Reading a minibinder against ribosomal protein uL24, one mutant at a time

The target is uL24, a protein of the large ribosomal subunit, here from Clavibacter michiganensis subsp. michiganensis. The binder is a 94-residue helical minibinder. Nothing below was measured in a lab: the structures are computed, and each effect is called from how a structure prediction model rates the interface.

Target sequence: MANIKKGDLVQVITGRTQAKGGDRGKQGKVLSVLVERNRVVVEGVNFITKHVRVGQTQRGSKTGGIETVEAPIHISNVALVDPESKKPTRVGFRTEQVEKDGVSKTVRVRYAKKSGKDL
Starting design: GEEERRRANRAFAAYLEALGRRYRRINIQLLKRYLLAFLRRYFGGPYDSAYRYLAAARDADEVEDFLVVLYRLLKNDPVMQRRFRRFIREREAQ

The predicted pose of the binder on its target:
């Protein structure tokens, strides 16, 4: 549906509420996109903890015993955030002709349907 | 140095991607078993969220999602990266 890109601001729209320990309603920046499996990694969302049992292997810093990383989630669990309203938005598309270095290229521009702002 | 660490990270990422693709063709549930065994030996085992996340994986896509988690957990840790590769080789030899 939407072409989610690294750096986009998204909101989690499925799953357990934050009051119940889930991620629904959290907003975060897309850290990576796993195109082949329709997954994204979103900052602050779907944390997995790391316990280090065998020595310290960090670059001169002590990691302690607990670190967190974000795990992938399916793109259907998130929606792009309207930069104006800061709420989840439906996405519209348009094509534009952009000339760069003498070459005309067709680009697809995403926009928030309510505000009309480019995403 | 920094360049050596980046090179090791890229090699490990490529290794994990290839591992996931290979076992998707061969037997993804076997890879899941190897990964769970690795987590039991070198992490907190069944009480860690990483172990529970992987244990809940139902298909190849979810096991490969865990390989993304594993990369992020072992990024910048060349000792553990080498240990993981050795662990897998040993399991494959059995």
């Amino acid at each position: 549906m939407a072409n989610i890109k690294k750096g986009d601001l998204v909101q989690v729209i499925t799953g357990r509420t934050q009051a119940k320990g889930g991620d629904r309603g959290k907003q975060g920046k897309v850290l990576s996109v796993l195109v082949e499996r329709n997954r994204v990694v979103v900052e602050g969302v779907n944390f997995i903890t790391k316990h280090v049992r065998v020595g310290q292997t960090q670059r001169g810093s002590k990691t302690g015993g607990i670190e967190t990383v974000e795990a992938p989630i399916h793109i259907s669990n998130v929606a792009l955030v309207d930069p104006e309203s800061k709420k989840p938005t439906r996405v519209g598309f348009r094509t534009e002709q952009v000339e760069k270095d003498g070459v005309s290229k067709t680009v697809r521009v995403r926009y928030a349907k309510k505000s009309g702002k480019d995403l | 140095g920094e360049e050596e660490r980046r090179r090791a990270n890229r090699a490990f990422a490529a290794y994990l991607e290839a591992l996931g693709r290979r076992y998707r063709r061969i037997n993804i549930q076997l890879l899941k078993r190897y990964l769970l065994a690795f987590l039991r030996r070198y992490f907190g085992g069944p009480y860690d969220s990483a172990y529970r996340y992987l244990a809940a994986a139902r298909d190849a896509d979810e096991v490969e999602d865990f390989l993304v988690v594993l990369y992020r957990l072992l990024k910048n840790d060349p000792v553990m990266q080498r240990r993981f590769r050795r662990f897998i080789r040993e399991r494959e030899a059995q």

The starting design lies with helices 2, 3 and 4 against strands and nearby loops of the target. Its helix 4 does much of the work. Asp65 forms salt bridges with target Arg37 and Arg39, Val68 sits on target Leu34 and Pro72, and Arg72 pairs with target Glu70. Val69 and Leu73, with Tyr53 from helix 3, cover target Ile48, Lys50, Val69 and Ala71. At the other edge, the backbone around Arg40 to Phe43 hydrogen-bonds target Arg53, while Asp48 and Ser49 bond to target His51 and Thr49. Each mutant below is compared with the working design, meaning the best one so far.

1. The first mutant is p.Ser49Ile/p.Glu64Arg/p.Leu73Val/p.Asp77Glu. In the starting design, Ser49 hydrogen-bonds target Thr49, Glu64 lies on target Arg37, and Leu73 covers target Lys50 and Val69; Asp77 has no steady contact. The complex formed by the target and the binder bearing these four substitutions is predicted to be far looser than with the working design, which stays as it was. The model can't settle on a pose, so there are no new contacts to read. Putting Arg64 near target Arg37 probably hurts, since like charges repel, but the four changes can't be separated.

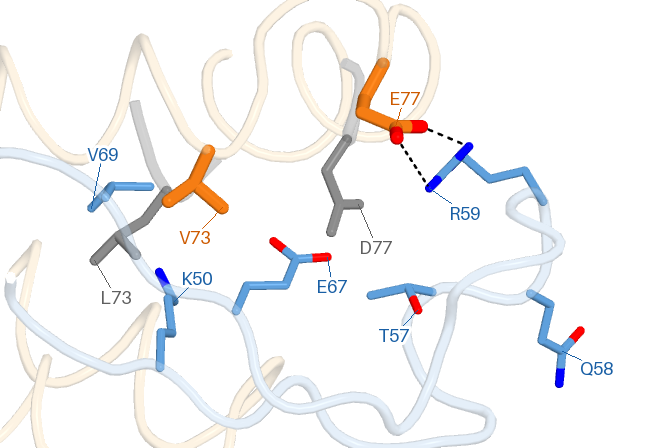
Close-up of p.Leu73Val and p.Asp77Glu near target Lys50, Glu67 and Val69, with the old side chains gray, the new ones orange and the target's residues blue. Only one of the repeated predictions is pictured each time, with dashes for its possible hydrogen bonds; the text follows the consensus of the predictions, so the two can differ.

2. Next comes p.Tyr42Phe/p.Tyr53Ile. Tyr42 only grazes target Arg53, whereas Tyr53 lies against target Ile48 and Ala71. Note on p.Tyr42Phe/p.Tyr53Ile: predicted binding goes down, by a lot, and the working design is kept. The placement of the mutant is too uncertain to give contacts. Losing the broad aromatic ring at 53 is the likelier problem, because that residue has more to lose, though the pair was only tested together.

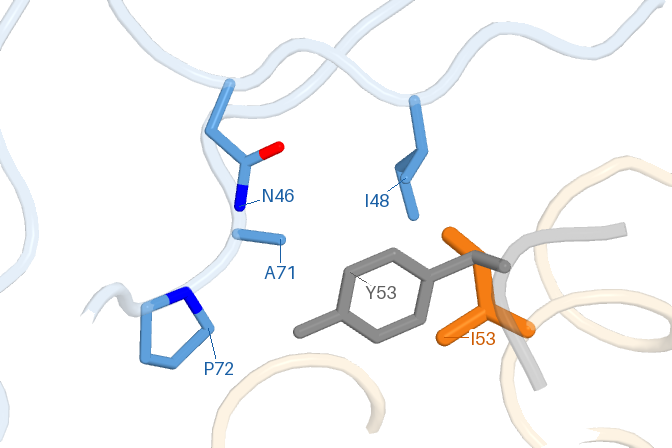
Close-up of p.Tyr53Ile with target Ile48, Ala71 and Pro72.

3. This mutant carries p.Ser49Asp/p.Val69Trp. Ser49 hydrogen-bonds target Thr49, through both its backbone and its side chain, and binder Val69 covers target Ile48 and Ala71. The two substitutions leave the hold of the binder on the target, versus the working design, tighter by prediction, so this becomes the new working design. Trp69 now reaches target Ile48, Lys50, Val69 and Ala71 and hydrogen-bonds the backbone of Ile48 and Val69. Asp49 keeps only packing on target Thr49. The larger aromatic surface of Trp69 is a plausible source of the gain, but neither change was tried alone.

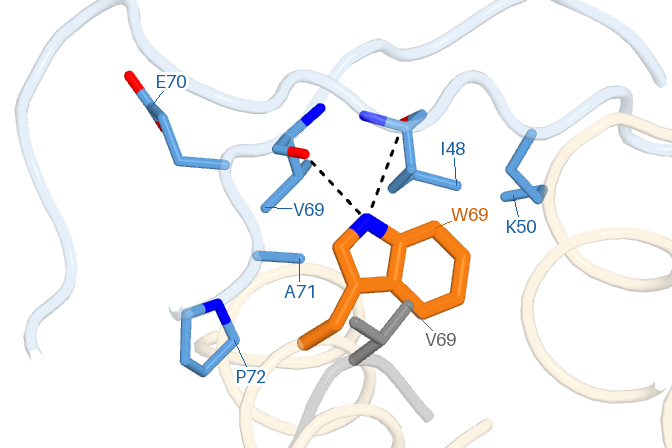
Close-up of p.Val69Trp with target Ile48, Lys50, Val69 and Ala71.

4. Here the substitutions are p.Asp61Asn/p.Glu64Asp. In the working design, Asp61 forms a salt bridge with target Arg39 and its backbone hydrogen-bonds target Arg37, the same arginine that Glu64 lies on. The complex formed by the target and the binder bearing p.Asp61Asn/p.Glu64Asp is predicted to be much looser than with the working design, which carries on unchanged. No dependable pose comes out. Asparagine has no charge to offer target Arg39, which may explain part of the loss; the shorter acid at 64 may add to it.

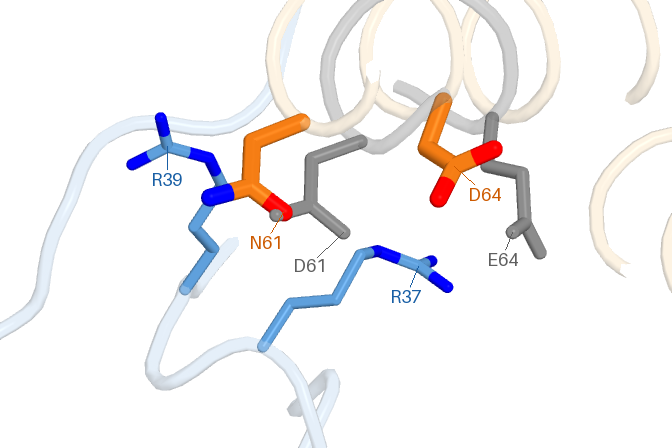
Close-up of p.Asp61Asn and p.Glu64Asp with target Arg37 and Arg39.

5. The next mutant is p.Tyr42Asn/p.Asp49Ile. Tyr42 just brushes target Gln56, and Asp49 packs against target Thr49. Note on p.Tyr42Asn/p.Asp49Ile: predicted binding goes down sharply, and the working design stands. With the binder's position unresolved, the new contacts are unknown. Isoleucine can't hydrogen-bond through its side chain, so it is probably a poor neighbor for the polar Thr49, but Asn42 could share the blame.

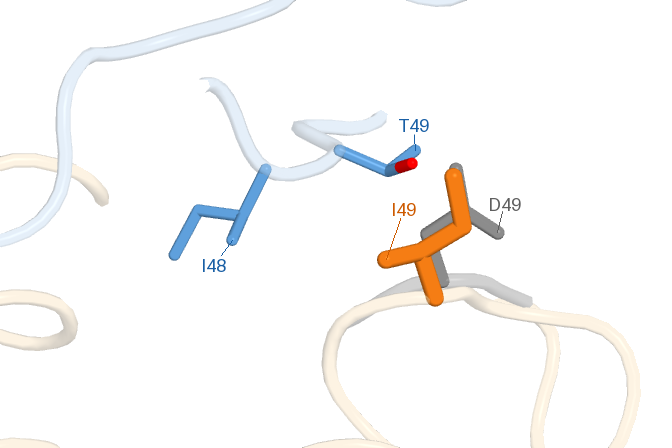
Close-up of p.Asp49Ile with target Ile48 and Thr49.

6. Now p.Asp48Leu/p.Asp61Ala. Asp48 hydrogen-bonds both the backbone and the side chain of target His51 and also touches target Lys50; Asp61 has its salt bridge with target Arg39 and its backbone bond to Arg37. This pair leaves the hold of the binder on the target, versus the working design, far looser by prediction. The working design is retained, and the mutant's own contacts can't be trusted. Both substitutions remove a negative charge facing a basic stretch of the target, which is the likely reason.

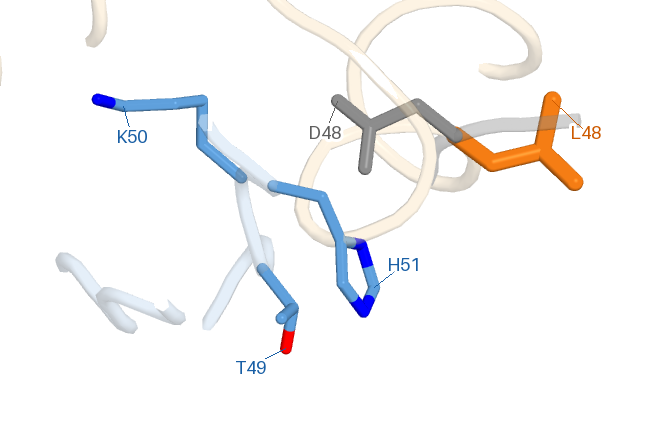
Close-up of p.Asp48Leu with target Thr49, Lys50 and His51, the variant laid onto the earlier design's pose.

7. The same two positions change again in p.Asp48Tyr/p.Asp61Glu, starting from the same contacts with target Lys50 and His51 at 48, and Arg37 and Arg39 at 61. The complex formed by the target and the binder bearing this pair is likely much looser than with the working design, the model predicts, and nothing is carried forward. Again the pose is unreliable. Glu61 keeps its charge, so the lost acid at 48 is the simpler suspect, though the extra length at 61 may also matter.

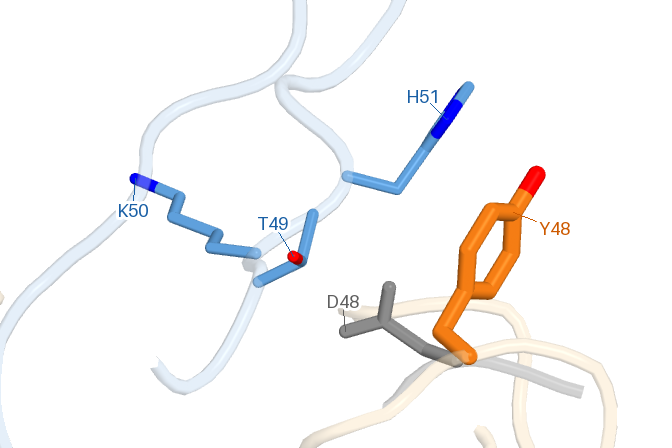
Close-up of p.Asp48Tyr with target Thr49, Lys50 and His51.

8. This one is p.Arg41His/p.Trp69Ile. Arg41 has no steady contact in the working design; Trp69 covers target Ile48, Lys50, Val69 and Ala71 and hydrogen-bonds the backbone there. Note on p.Arg41His/p.Trp69Ile: predicted binding goes down, heavily, and the working design remains. The model offers no pose worth reading. Isoleucine gives up both the aromatic surface and the side chain's hydrogen bonds, which probably accounts for much of it.

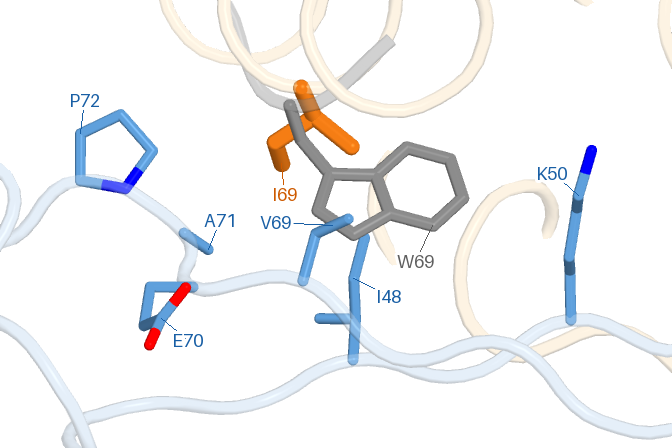
Close-up of p.Trp69Ile with target Ile48, Lys50, Val69 and Ala71.

9. Four substitutions arrive together: p.Arg40Asp/p.Trp69Glu/p.Arg72Lys/p.Arg83Phe. Arg40 has no steady contact and Arg83 only skims target Gln56. Trp69 has the broad contacts just described, while Arg72 forms a salt bridge with target Glu70 and lies on target Val41 and Val69. The set leaves the hold of the binder on the target, versus the working design, much looser by prediction, so the working design doesn't change. No firm contacts can be reported. A charged Glu69 facing target Ile48 and Ala71 is a likely cause, but not an isolated one.

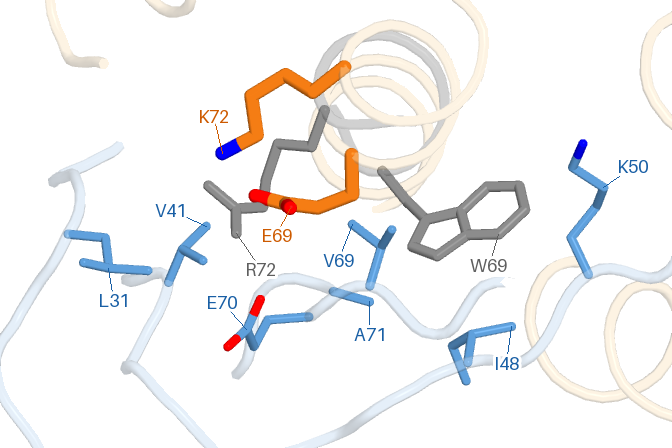
Close-up of p.Trp69Glu and p.Arg72Lys with target Val41, Ile48, Val69 and Glu70, the variant laid onto the earlier design's pose.

10. The next mutant is p.Tyr42Phe/p.Tyr47Asp/p.Trp69Val/p.Leu73Phe. Tyr42 grazes target Gln56, Tyr47 has no steady contact, Trp69 makes its wide contact, and Leu73 covers target Lys50 and Glu67. The complex formed by the target and the binder bearing these four is likely tighter than with the working design, by prediction, and it takes over as the working design. Val69 is back on target Ile48 and Ala71 only, while Phe73 now spans target Ile48, Thr49, Lys50, Glu67, Thr68 and Val69. The aromatic surface at 73 may make up for what 69 gives away, though four changes share the result.

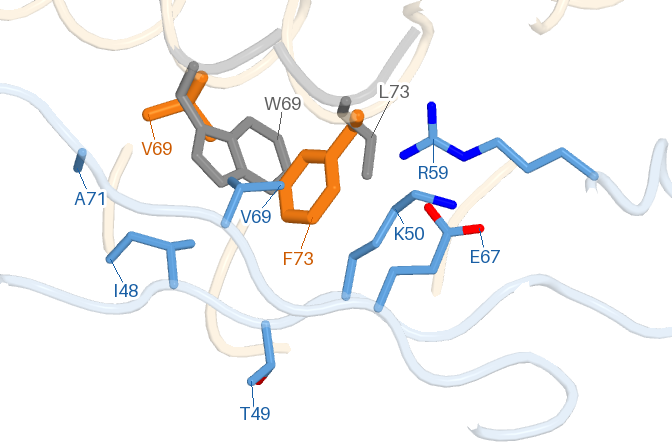
Close-up of p.Leu73Phe and p.Trp69Val with target Ile48, Lys50, Glu67, Val69 and Ala71.

11. Now p.Glu62Lys/p.Phe73Tyr. Glu62 barely meets target Arg39; Phe73 has the long run of contacts from target Ile48 to Lys50 and Glu67 to Val69. Note on p.Glu62Lys/p.Phe73Tyr: predicted binding goes down by a wide margin, and the working design holds its place. The mutant's pose isn't clear enough to interpret. Lys62 brings a positive charge close to target Arg39, and Tyr73 adds a polar hydroxyl; either could be responsible.

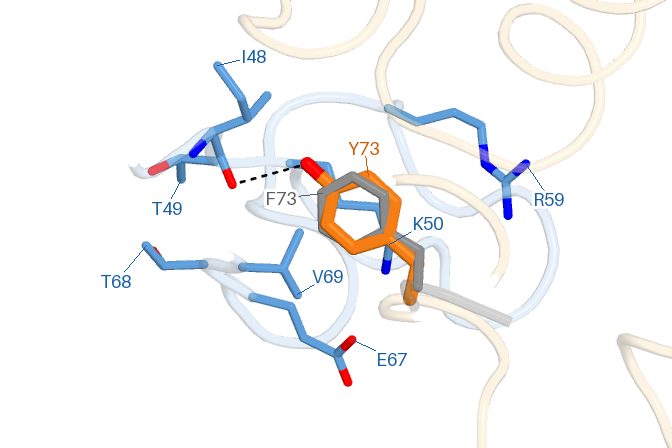
Close-up of p.Phe73Tyr with target Ile48, Lys50, Glu67 and Val69.

12. This mutant has p.Phe43Ala/p.Glu64Asp/p.Asp77Gln/p.Met80Leu. Phe43 lies on target Lys50 and Glu64 on target Arg37; Asp77 and Met80 have no steady contact. Together they leave the hold of the binder on the target, versus the working design, far looser by prediction, and the working design is kept. Where the mutant sits is uncertain. Alanine removes most of the surface that covered Lys50, a reasonable but unproven explanation.

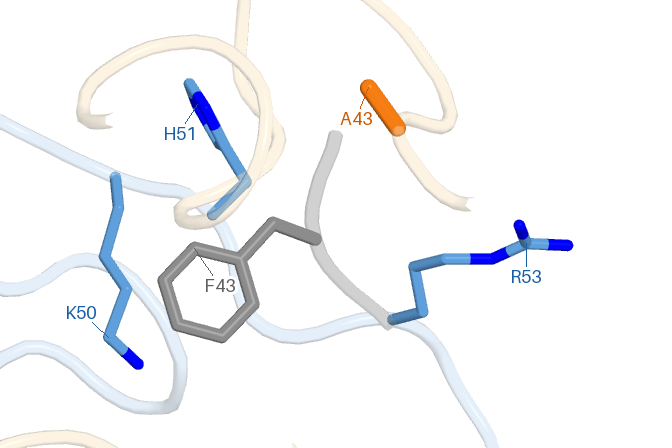
Close-up of p.Phe43Ala with target Lys50, His51 and Arg53, the variant laid onto the earlier design's pose.

13. Next is p.Phe42Val/p.Asp48Phe/p.Asp49Glu/p.Asp65Leu. Phe42 skims target Arg53 and Gln56, Asp48 bonds to target His51, Asp49 bonds to the backbone of target Thr49, and Asp65 has salt bridges with target Arg37 and Arg39. The complex formed by the target and the binder bearing all four is likely much looser than with the working design, the prediction says, and the working design stays. No contacts can be assigned. Two acids that faced basic or polar target residues become greasy, which probably weighs most.

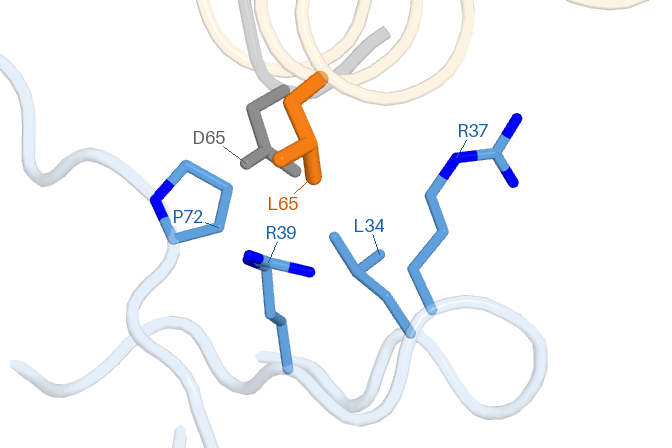
Close-up of p.Asp65Leu with target Leu34, Arg37, Arg39 and Pro72.

14. The pair here is p.Leu39Ala/p.Asp49Glu. Leu39 has no steady contact, and Asp49 packs on target Thr49 and hydrogen-bonds its backbone. Note on p.Leu39Ala/p.Asp49Glu: predicted binding goes up, and this mutant becomes the working design. Glu49 keeps the backbone bond, adds one to the side chain of Thr49, and packs on target Ile48; binder Val69 loses its own contact with Ile48. The longer acid's extra reach may help, but Ala39 can't be ruled out as a contributor.

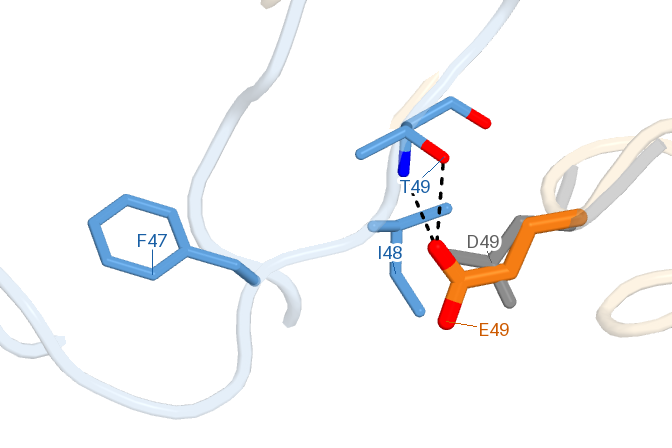
Close-up of p.Asp49Glu with target Phe47, Ile48 and Thr49.

15. Now p.Tyr53Ile/p.Arg72Tyr. Tyr53 covers target Ile48 and Ala71; Arg72 pairs with target Glu70, bonds its backbone, and lies on target Val41 and Val69. The pair leaves the hold of the binder on the target, versus the working design, a great deal looser by prediction, so it isn't carried forward. The model is unsure of the pose. Tyrosine can't replace arginine's positive charge opposite Glu70, a likely reason alongside the lost ring at 53.

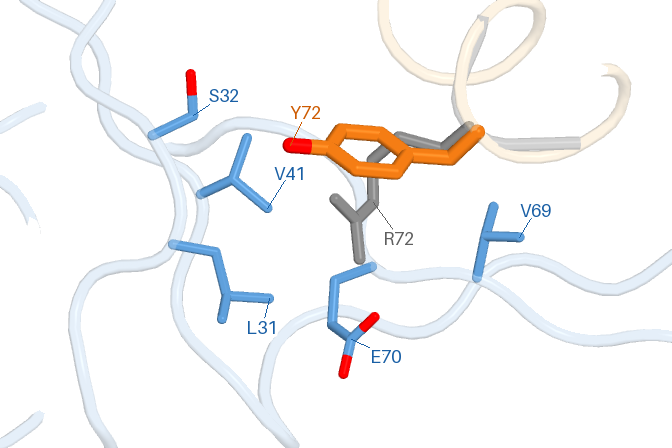
Close-up of p.Arg72Tyr with target Leu31, Val41, Val69 and Glu70.

16. This mutant is p.Arg41Gln/p.Val69Ile. Arg41 barely meets target Arg53, and binder Val69 sits on target Ala71. The complex formed by the target and the binder bearing p.Arg41Gln/p.Val69Ile is likely looser than with the working design, by prediction, though this time the pose is readable. The working design stays. Ile69 actually touches more, reaching target Ile48, Ala71 and Pro72, while binder Ala50 loses target Lys50 and Tyr53 loses Ala71. Perhaps the bulkier side chain disturbs its neighbors; the contacts don't settle it.

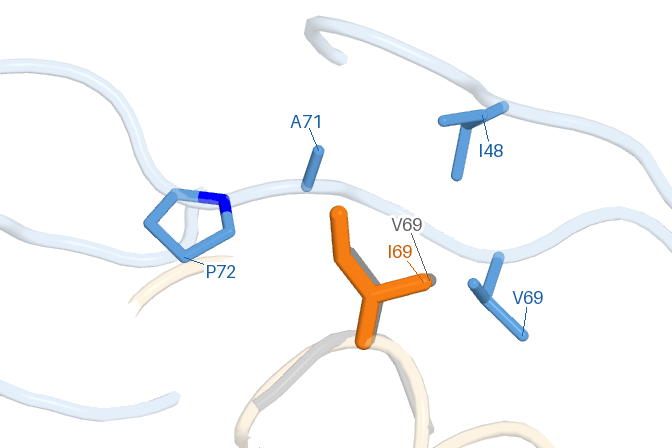
Close-up of p.Val69Ile with target Ile48, Val69, Ala71 and Pro72.

17. Two acids change in p.Asp48Trp/p.Asp65Trp. Asp48 bonds to target His51 and packs on Lys50, and Asp65 forms salt bridges with target Arg37 and Arg39. Note on p.Asp48Trp/p.Asp65Trp: predicted binding goes down strongly, leaving the working design in place. No trustworthy contacts emerge. Tryptophan is bulky and uncharged, so losing the salt bridges at 65 is a likely part of the cost.

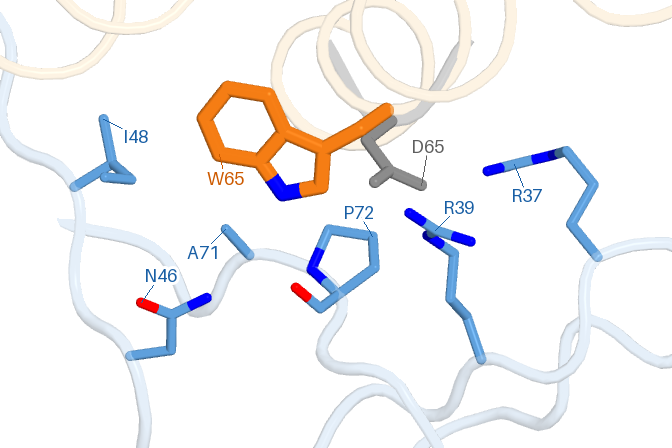
Close-up of p.Asp65Trp with target Arg37, Arg39, Ile48 and Pro72, the variant laid onto the earlier design's pose.

18. Next, p.Phe42Ser/p.Gly45Gln/p.Glu64Ala/p.Asp65Glu. Phe42 and Gly45 only brush target Arg53, with Phe42 also near His51; Glu64 lies on target Arg37, and Asp65 pairs with Arg37 and Arg39. The four leave the hold of the binder on the target, versus the working design, far looser by prediction, and the working design remains. The pose can't be pinned down. Glu65 keeps its charge but is longer, and Ala64 loses one; which matters more is open.

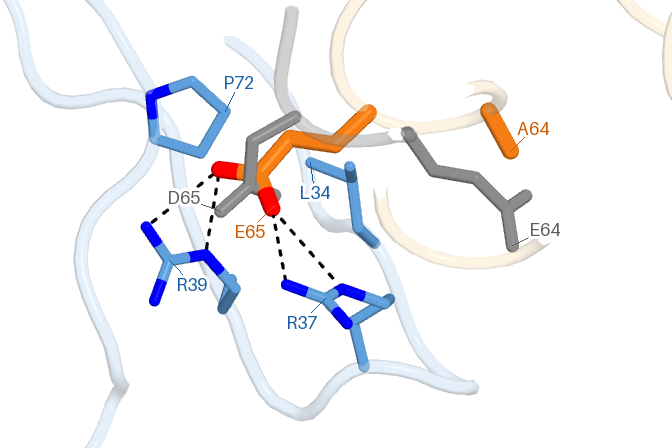
Close-up of p.Asp65Glu and p.Glu64Ala with target Leu34, Arg37, Arg39 and Pro72.

19. The last mutant is p.Val68Asn/p.Arg72Lys. Val68 sits on target Leu34 and Pro72, and Arg72 has its salt bridge with target Glu70 plus contact with Val41 and Val69. The complex formed by the target and the binder bearing this pair is likely looser than with the working design, according to the prediction, so the working design stands. Asn68 keeps its packing and gains a hydrogen bond to target Arg37; Lys72 keeps the salt bridge but loses Val41. Asp61 and Glu64 even gain salt bridges. Contact for contact, the drop isn't well explained, though a polar side chain against Leu34 and Pro72 may cost something.

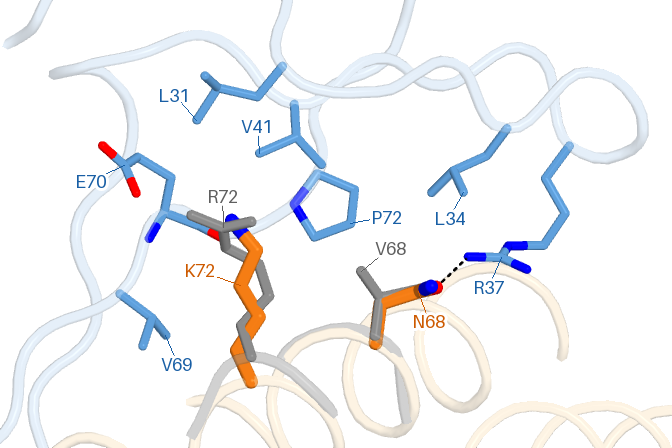
Close-up of p.Arg72Lys and p.Val68Asn with target Leu34, Arg37, Val41, Glu70 and Pro72.

The best design overall is therefore the mutant from paragraph 14. It differs from the start by p.Leu39Ala/p.Tyr42Phe/p.Tyr47Asp/p.Ser49Glu/p.Leu73Phe, and it is predicted to bind far better than the starting design, with a confident interface.

Final design: GEEERRRANRAFAAYLEALGRRYRRINIQLLKRYLLAFARRFFGGPDDEAYRYLAAARDADEVEDFLVVLYRFLKNDPVMQRRFRRFIREREAQ

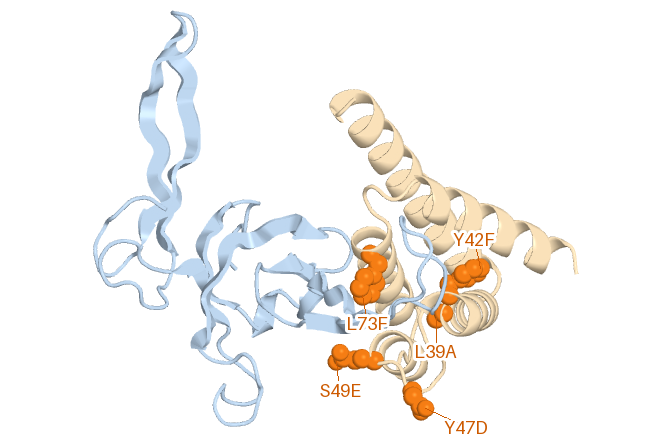
The whole final complex, target pale blue and binder pale orange, with the side chains that differ from the start as orange spheres.

So what does this target want from a binder? The predictions favor acids opposite its basic patch. Asp61, Glu64 and Asp65 face target Arg37 and Arg39, and every mutant that altered any of them fell, including those that swapped one acid for the other. Since other changes always came along, the preference for exact length is only a suspicion. Asp48, beside target Lys50 and His51, looks similar: leucine, tyrosine, phenylalanine and tryptophan all appeared in weaker mutants.

Position 49 meets target Thr49 and seems to suit an acid. Isoleucine appeared only in losing mutants, while glutamate is in the best design, despite also featuring in one poor combination.

The greasy part of the site, target Ile48, Ala71, Val69 and the flat side of Lys50, favors broad nonpolar cover. Phe73 provides much of it, with Tyr53, Phe43 and Val69 around it. Position 69 depends on its surroundings: tryptophan did well beside Leu73, valine beside Phe73, and isoleucine in neither setting. Val68 suits target Leu34 and Pro72. Arg72 is best left as arginine, opposite target Glu70, as both lysine and tyrosine came with losses.

What to avoid, then, is positive charge near target Arg37 and Arg39, greasy replacements for the acids, and charge in the nonpolar patch. Almost all of these mutants combined several changes, so single substitutions would be the natural way to test each lesson.